The starting design was a 66-residue minibinder that sat against its target, the protein component of ribonuclease P from Gammaproteobacteria, using two helices and the loop between them.

Target sequence: MEQFPKGKRLLTRLDFSRVFSKSKRIQNKHFTVLVHFIESDKPTRMGFVVSKKVDKSAVKRNRIKRLIRESFRTRKNLKSADYVIMAKPSVTKLNNQQITESLNQLWQQTEKSK

Starting binder sequence: PNIDHLSKKGRKEYRRLKKRYRRLMTDHLRALKRAGDGPGNFDDEVNIVLHDLIYVWAKMQDILAQ

Co-folded model of the target and the binder:
């Protein structure tokens, strides 16, 4: 099991409703992210939503989830926040490099926000 | 939130979306009860409800910003 670096965690299931109530929405063609900024002494957390509405293949959905998780794990300048990342169906047309590039653009947009 | 600044059409659409949001949130909470608490990677059935919830919430925010 690959671990997140210190200061990063996954959202708990019960925390998703909190993100909705106080979040900014940032998006590109392939992803929407909801960002709820938190205190800098708390771990940055993320959850992801890749539903069957995006792709019926569980293998392909798991590939997308893995790329999101890895992109989050390795991004160095993320602001302290809870992030919920939703994949859009258009993501299914992309290869791994294109998905990673789209995620990097999304993260850059969140870093310029606030 | 206060929606008095919206047009009549905008208020009607916001209220329609809010009703759908409430139903989706109920479905989400029911699904969470079945799944239990833990790290935030959900099975595919829960993710269907979350997908719709995020979509409806986002549309409500777009309307409020008009």

The binder's second helix supplied much of the interface. Its L50, L53, I54 and W57 gathered around target F20, while D44, D52 and D62 formed salt bridges with target R61, K53 and R25, respectively. The loop made backbone hydrogen bonds to target L11 and R13, and the first helix rested against the target through binder M25 and L32.

All structures and binding outcomes here are computer predictions, not measurements. Each variant was built on, and compared with, the current lead, meaning the best design up to that point.

## Variant 1: P39V and H51L

With P39V in the loop and H51L in the second helix, the modelled interface deteriorated sharply. Binder H51 had lain against target S51, K53 and M86, whereas P39 only grazed the target. Leucine may suit that partly polar site poorly, but the variant could not be placed reliably, and neither substitution can be singled out.

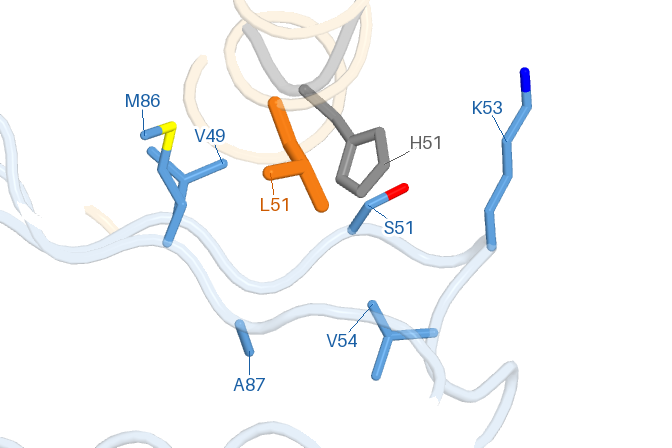
H51L, with the old side chain in gray, the new one in orange, and target residues, including S51, K53 and M86, in blue. Each close-up shows one of several predicted models, with close polar atoms joined by dashes; the discussion ignores those that don't recur across predictions.

## Variant 2: P39D

The loop substitution P39D was computed to be favorable and became the current lead. Proline had brushed target L11 and R13, and aspartate made similarly faint contact with target L10, F48 and R69. Next door, binder G40 gained a backbone hydrogen bond to target F48. The benefit may reflect a resettled loop, or added negative charge near a basic surface.

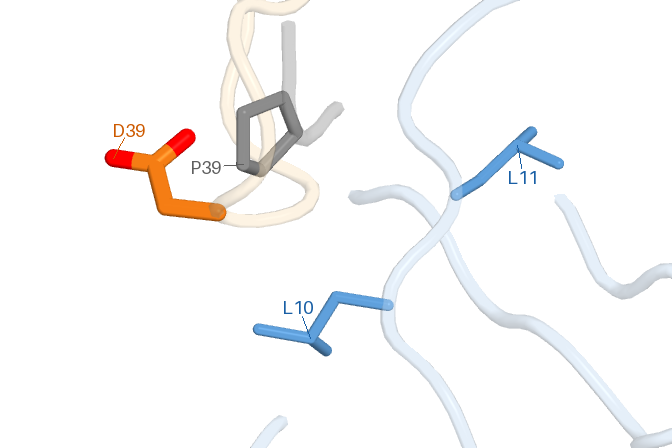
P39D beside target L10 and L11.

## Variant 3: A35L and H51A

Pairing A35L in the first helix with H51A in the second was computed to be unfavorable. Leucine kept the contact with target F16 and also reached target L10. Alanine, however, gave up histidine's packing against target K53 and M86. That loss plausibly outweighed the gain, though the substitutions were not tested separately.

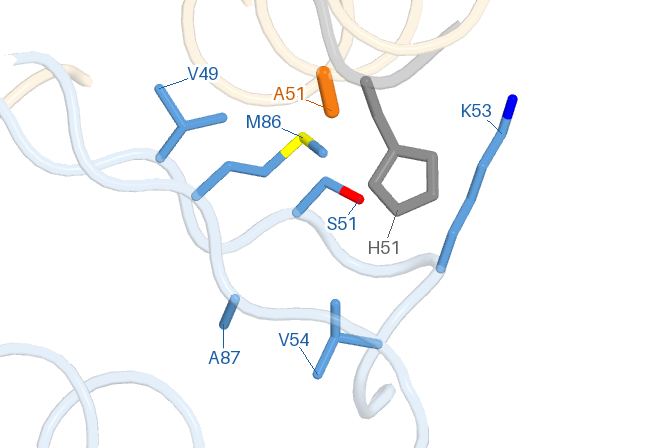
H51A facing target S51, K53 and M86.

## Variant 4: G40L and D52P

G40L in the loop and D52P in the second helix made the modelled interface deteriorate severely, leaving no dependable bound structure. In the current lead, G40 hydrogen-bonded to the backbone of target L11 and F48, and D52 paired with target K53. Proline could both remove that salt bridge and disrupt the helix, while leucine might crowd the loop.

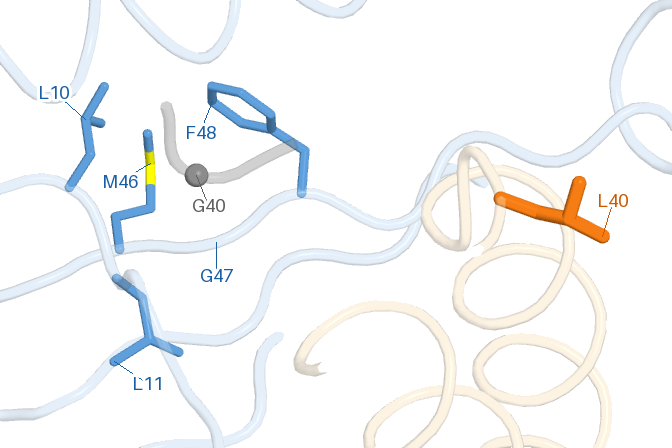
G40L near target L11, G47 and F48, with the variant laid onto the earlier design's pose.

## Variant 5: H28L and I48D

The modelled interface improved with H28L in the first helix and I48D in the second, and both were carried forward. Histidine had lacked a steady partner, but leucine met the ring of target F16. Isoleucine had only skimmed the target, whereas aspartate hydrogen-bonded to target S51 and the K52 backbone and formed a salt bridge with that lysine. Each new side chain matched the chemistry facing it, so either could have contributed.

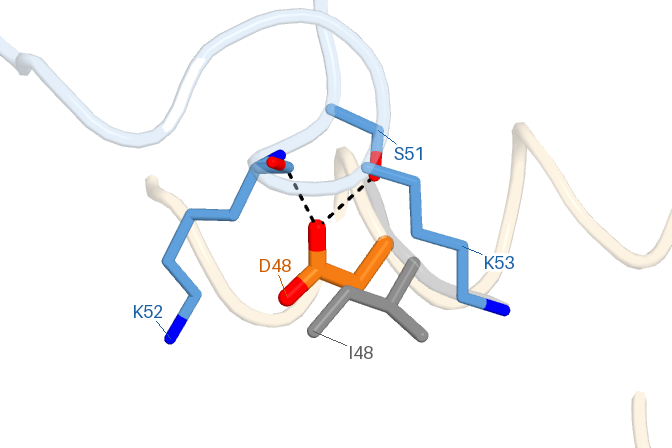
I48D alongside target S51, K52 and K53.

## Variant 6: Y21V and I54W

Y21V in the first helix, together with I54W in the second, was computed to be strongly unfavorable. Valine lost tyrosine's contact with target F20. Tryptophan retained target F20 and M86 and added T32 and L34, but binder A58 and D62 lost their hold on target R25. The bulky ring may have displaced the end of the helix, although the loss at binder position 21 could also matter.

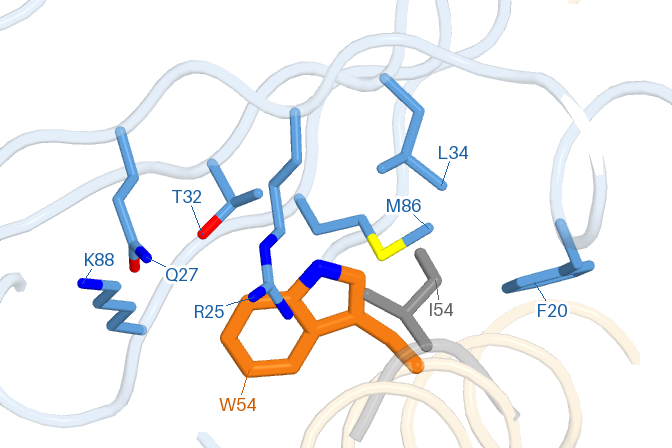
I54W among target F20, R25, T32, L34 and M86.

## Variant 7: N41D

N41D in the loop left the modelled interface about as good as before, and the current lead stayed. Asparagine's hydrogen bond to target K65 became a simple contact, and binder G40 lost its backbone bond to target F48. Placing an acid near a lysine did not produce a salt bridge here.

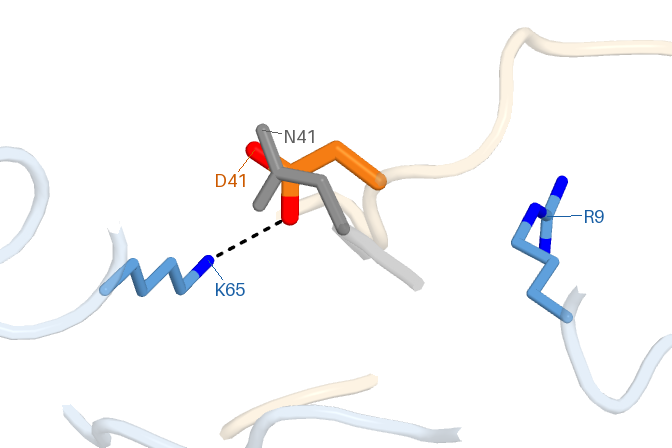
N41D with target R9 and K65.

## Variant 8: L29E and N47D

L29E in the first helix and N47D in the second were computed to be favorable, giving a new current lead. Glutamate kept leucine's contact with target R13 and added a salt bridge to it. Aspartate exchanged asparagine's hydrogen bond to the target V50 backbone for a salt bridge with target K65. Both acids found basic partners, and this variant alone could not divide the credit.

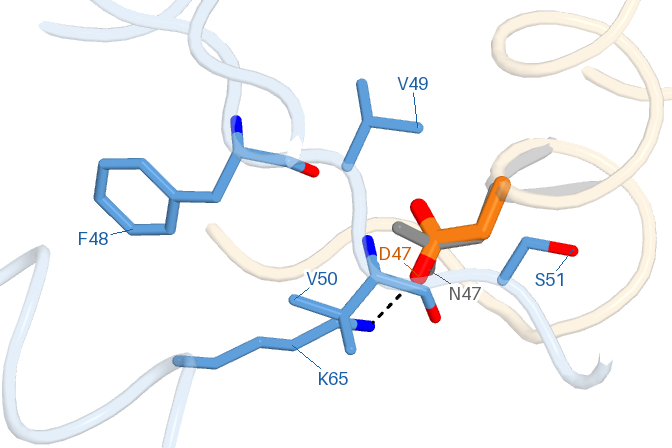
N47D near target V49, V50 and K65.

## Variant 9: D44W

D44W, early in the second helix, was computed to be roughly neutral and was not kept. The salt bridge to target R61 disappeared, and tryptophan leaned against target K52 instead. Packing along a lysine's long side chain may have compensated for the lost charge pair.

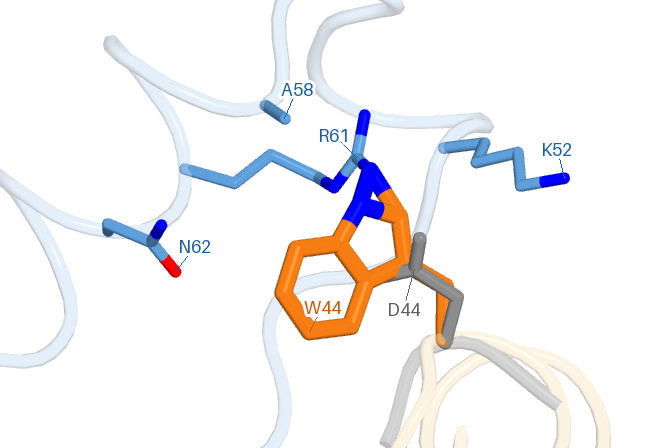
D44W beside target K52 and R61.

## Variant 10: I54P

The modelled interface deteriorated greatly with I54P. Proline touched the same target residues as isoleucine, F20, L34 and M86, so its own contacts do not explain the result. A likelier cause is distortion of the second helix, since proline cannot donate a backbone hydrogen bond. Binder Y21 and M25 also came away from target F20.

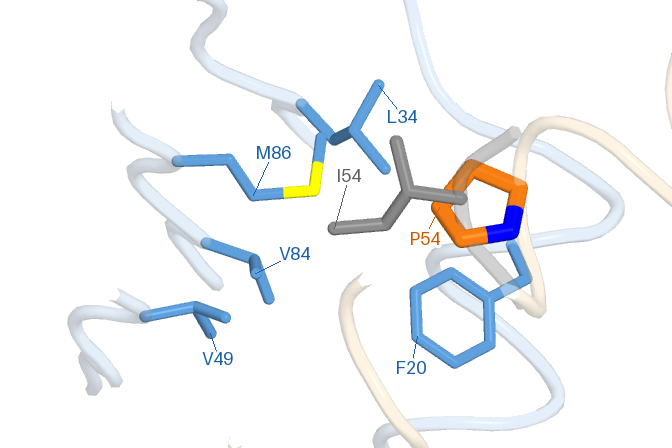
I54P facing target F20, L34 and M86.

## Variant 11: D47N

Restoring asparagine with D47N made little difference to the modelled interface, so the current lead kept aspartate. Hydrogen bonds to target K65 and the V50 backbone replaced the salt bridge. Either polar side chain seemed to serve, which suggests that L29E supplied most of the gain in variant 8.

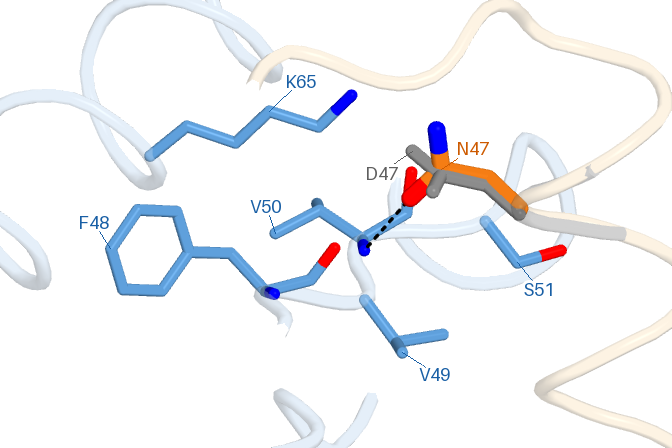
D47N next to target V50 and K65.

## Variant 12: G40P

G40P was computed to be favorable and joined the current lead. By this stage the loop glycine had no steady contact with the target, and proline settled against target L11. Its ring offered a small nonpolar surface and may also have stiffened the loop in a useful shape. The same rigidity can have very different consequences in a loop and inside a helix.

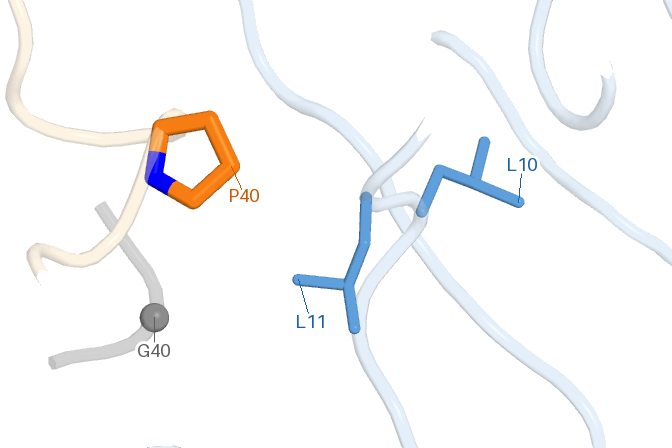
G40P by target L10 and L11, with the old binder laid onto the new pose.

## Variant 13: D43S, D47G and L50K

Combining D43S in the loop with D47G and L50K in the second helix caused the modelled interface to deteriorate markedly. Binder position 43 remained peripheral. Glycine lost aspartate's contact with target V50 and its salt bridge to K65, while lysine kept target F16 and V49 but lost F20. A charge in a hydrophobic patch and a flexible glycine in a helix are both plausible costs.

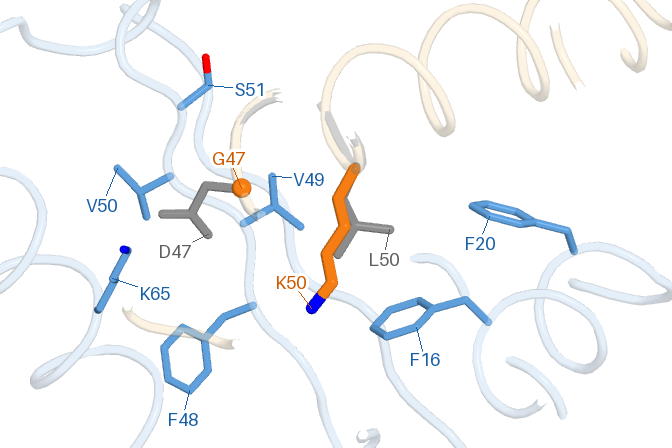
L50K and D47G with target F16, F20, V49, V50 and K65.

## Variant 14: L32K and N41V

L32K in the first helix and N41V in the loop were computed to be highly unfavorable, and the binder shifted on the target. Leucine had covered target L11, T12 and F16, but lysine merely brushed target L14. Valine still touched target F48, without the hydrogen bonds that N41 had made to target F48 and K65. Losing either the nonpolar cover or the polar anchoring could have prompted the shift.

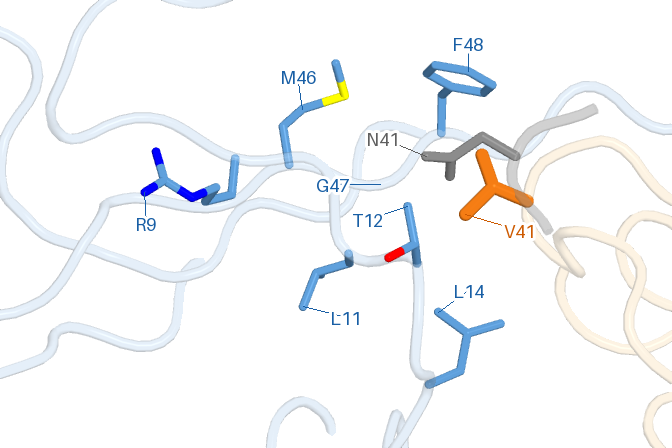
N41V near target L11, G47 and F48.

## Variant 15: L28E

With L28E in the first helix, the modelled interface deteriorated. Leucine had rested on target F16, whereas glutamate scarcely reached it, and binder Y21 and M25 lost contacts too. This single substitution suggests that the spot facing target F16 prefers a nonpolar side chain, even though neighboring binder position 29 accommodated an acid.

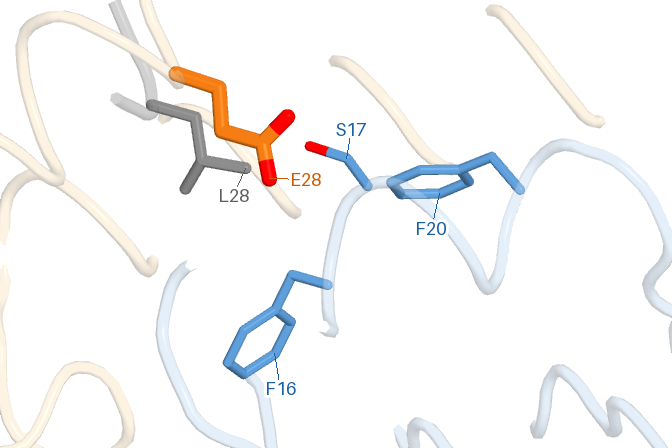
L28E opposite target F16, S17 and F20.

## Variant 16: F42Y

The loop substitution F42Y was computed to be about neutral and was not adopted. Tyrosine kept phenylalanine's contacts with target F48 and K65, though not R66. The shared aromatic ring probably preserved the useful packing, with no evident benefit from the hydroxyl.

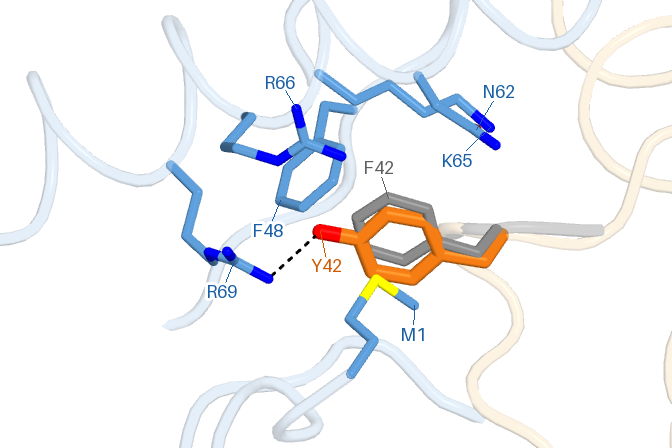
F42Y among target F48, K65 and R66.

## Variant 17: F42I and L50F

The modelled interface deteriorated steeply when F42I in the loop accompanied L50F in the second helix. Isoleucine lost the ring's packing against target F48, K65 and R66, retaining only a glancing touch on the lysine. Phenylalanine at binder position 50 added target V19 and V84 to leucine's partners, but binder M25, L28 and E29 lost contacts. The missing loop aromatic, crowding by the new ring, or both could be responsible.

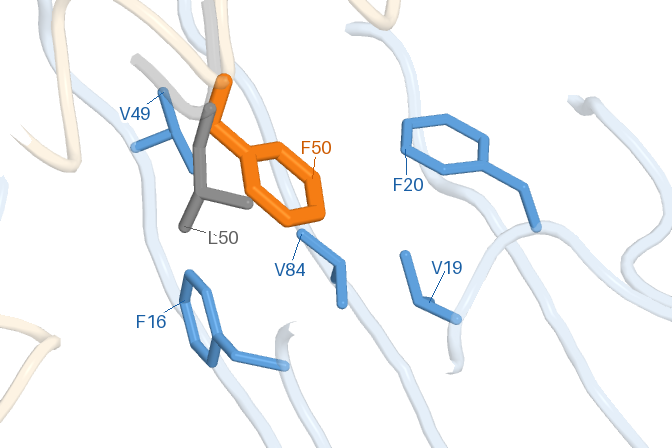
L50F surrounded by target F16, V19, F20, V49 and V84.

## Variant 18: D48H

D48H in the second helix left the modelled interface essentially level, and aspartate was retained. Histidine lost the hydrogen bond to the target K52 backbone and found no lasting partner. That bond was apparently dispensable by this stage, hinting that H28L may have mattered more in variant 5.

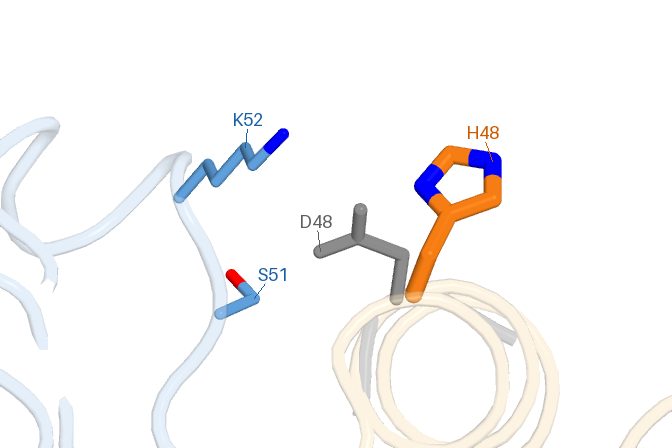
D48H beside target S51 and K52.

## Variant 19: Y21F, D47N and Y55E

Y21F in the first helix, with D47N and Y55E in the second, was computed to be favorable, and all three were kept. Phenylalanine preserved the contact with target F20, and asparagine again traded a salt bridge for hydrogen bonds to target V50 and K65. At binder position 55, a previously unengaged tyrosine gave way to a glutamate paired with target K53. That salt bridge is an appealing explanation, since D47N alone had been neutral earlier, but Y55E was never isolated.

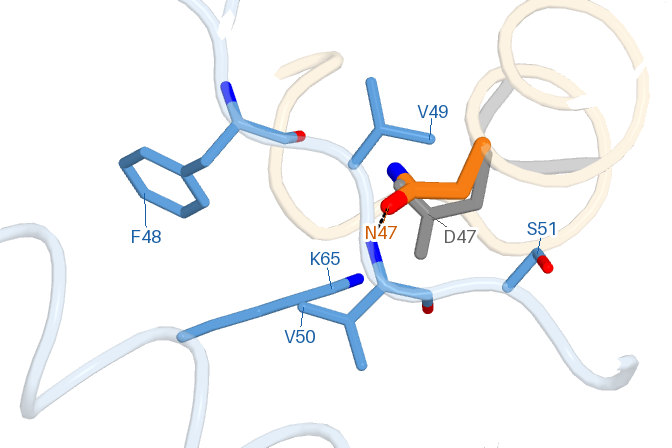
D47N alongside target V49, V50 and K65.

## The resulting design

Variant 19 was the best design overall, with a confidently modelled interface and predicted binding far better than the start's. It carried Y21F, H28L, L29E, P39D, G40P, I48D and Y55E, while binder position 47 had returned to asparagine. In this complex, binder D39 formed a salt bridge with target R9.

Final binder sequence: PNIDHLSKKGRKEYRRLKKRFRRLMTDLERALKRAGDGDPNFDDEVNDVLHDLIEVWAKMQDILAQ

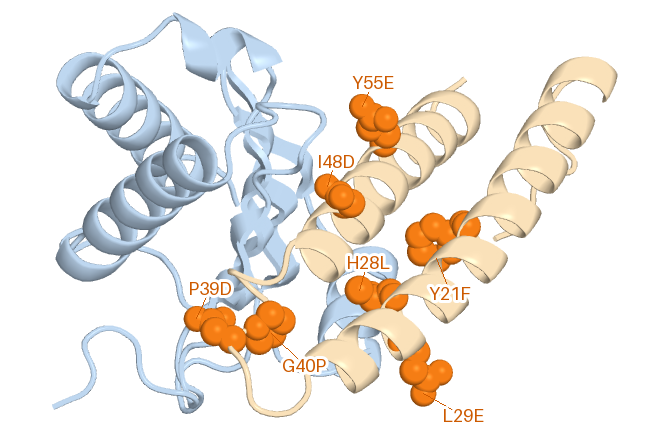
The whole final complex, with the target in pale blue, the binder in pale orange and side chains that differ from the start as orange spheres.

## What this target wants from a binder

The predictions favor a hydrophobic center covering target F16, F20, L34, V49 and M86. Binder L28, L32, L50 and I54 supplied aliphatic packing there, supported by M25, L53, W57 and an aromatic residue at position 21. Around that center, they favor acids within reach of basic side chains: binder E29 by target R13, D39 by target R9, D52 and E55 by target K53, and D62 by target R25. The acids at binder positions 44 and 48 were each replaceable.

In and near the binder's loop, the favored pattern was proline at 40, asparagine or aspartate at 41 and 47, and phenylalanine or tyrosine at 42. Histidine at 51 appeared to suit the mixed surface of target S51, K53 and M86.

The clearest things to avoid in the binder were proline at helical position 54 and an acid at position 28. With less certainty, because the substitutions came in combinations, the predictions also disfavor lysine at 32 or 50, larger rings at 50 or 54, proline at 52, and stripping away the side-chain contacts at 21, 41, 42, 47 or 51.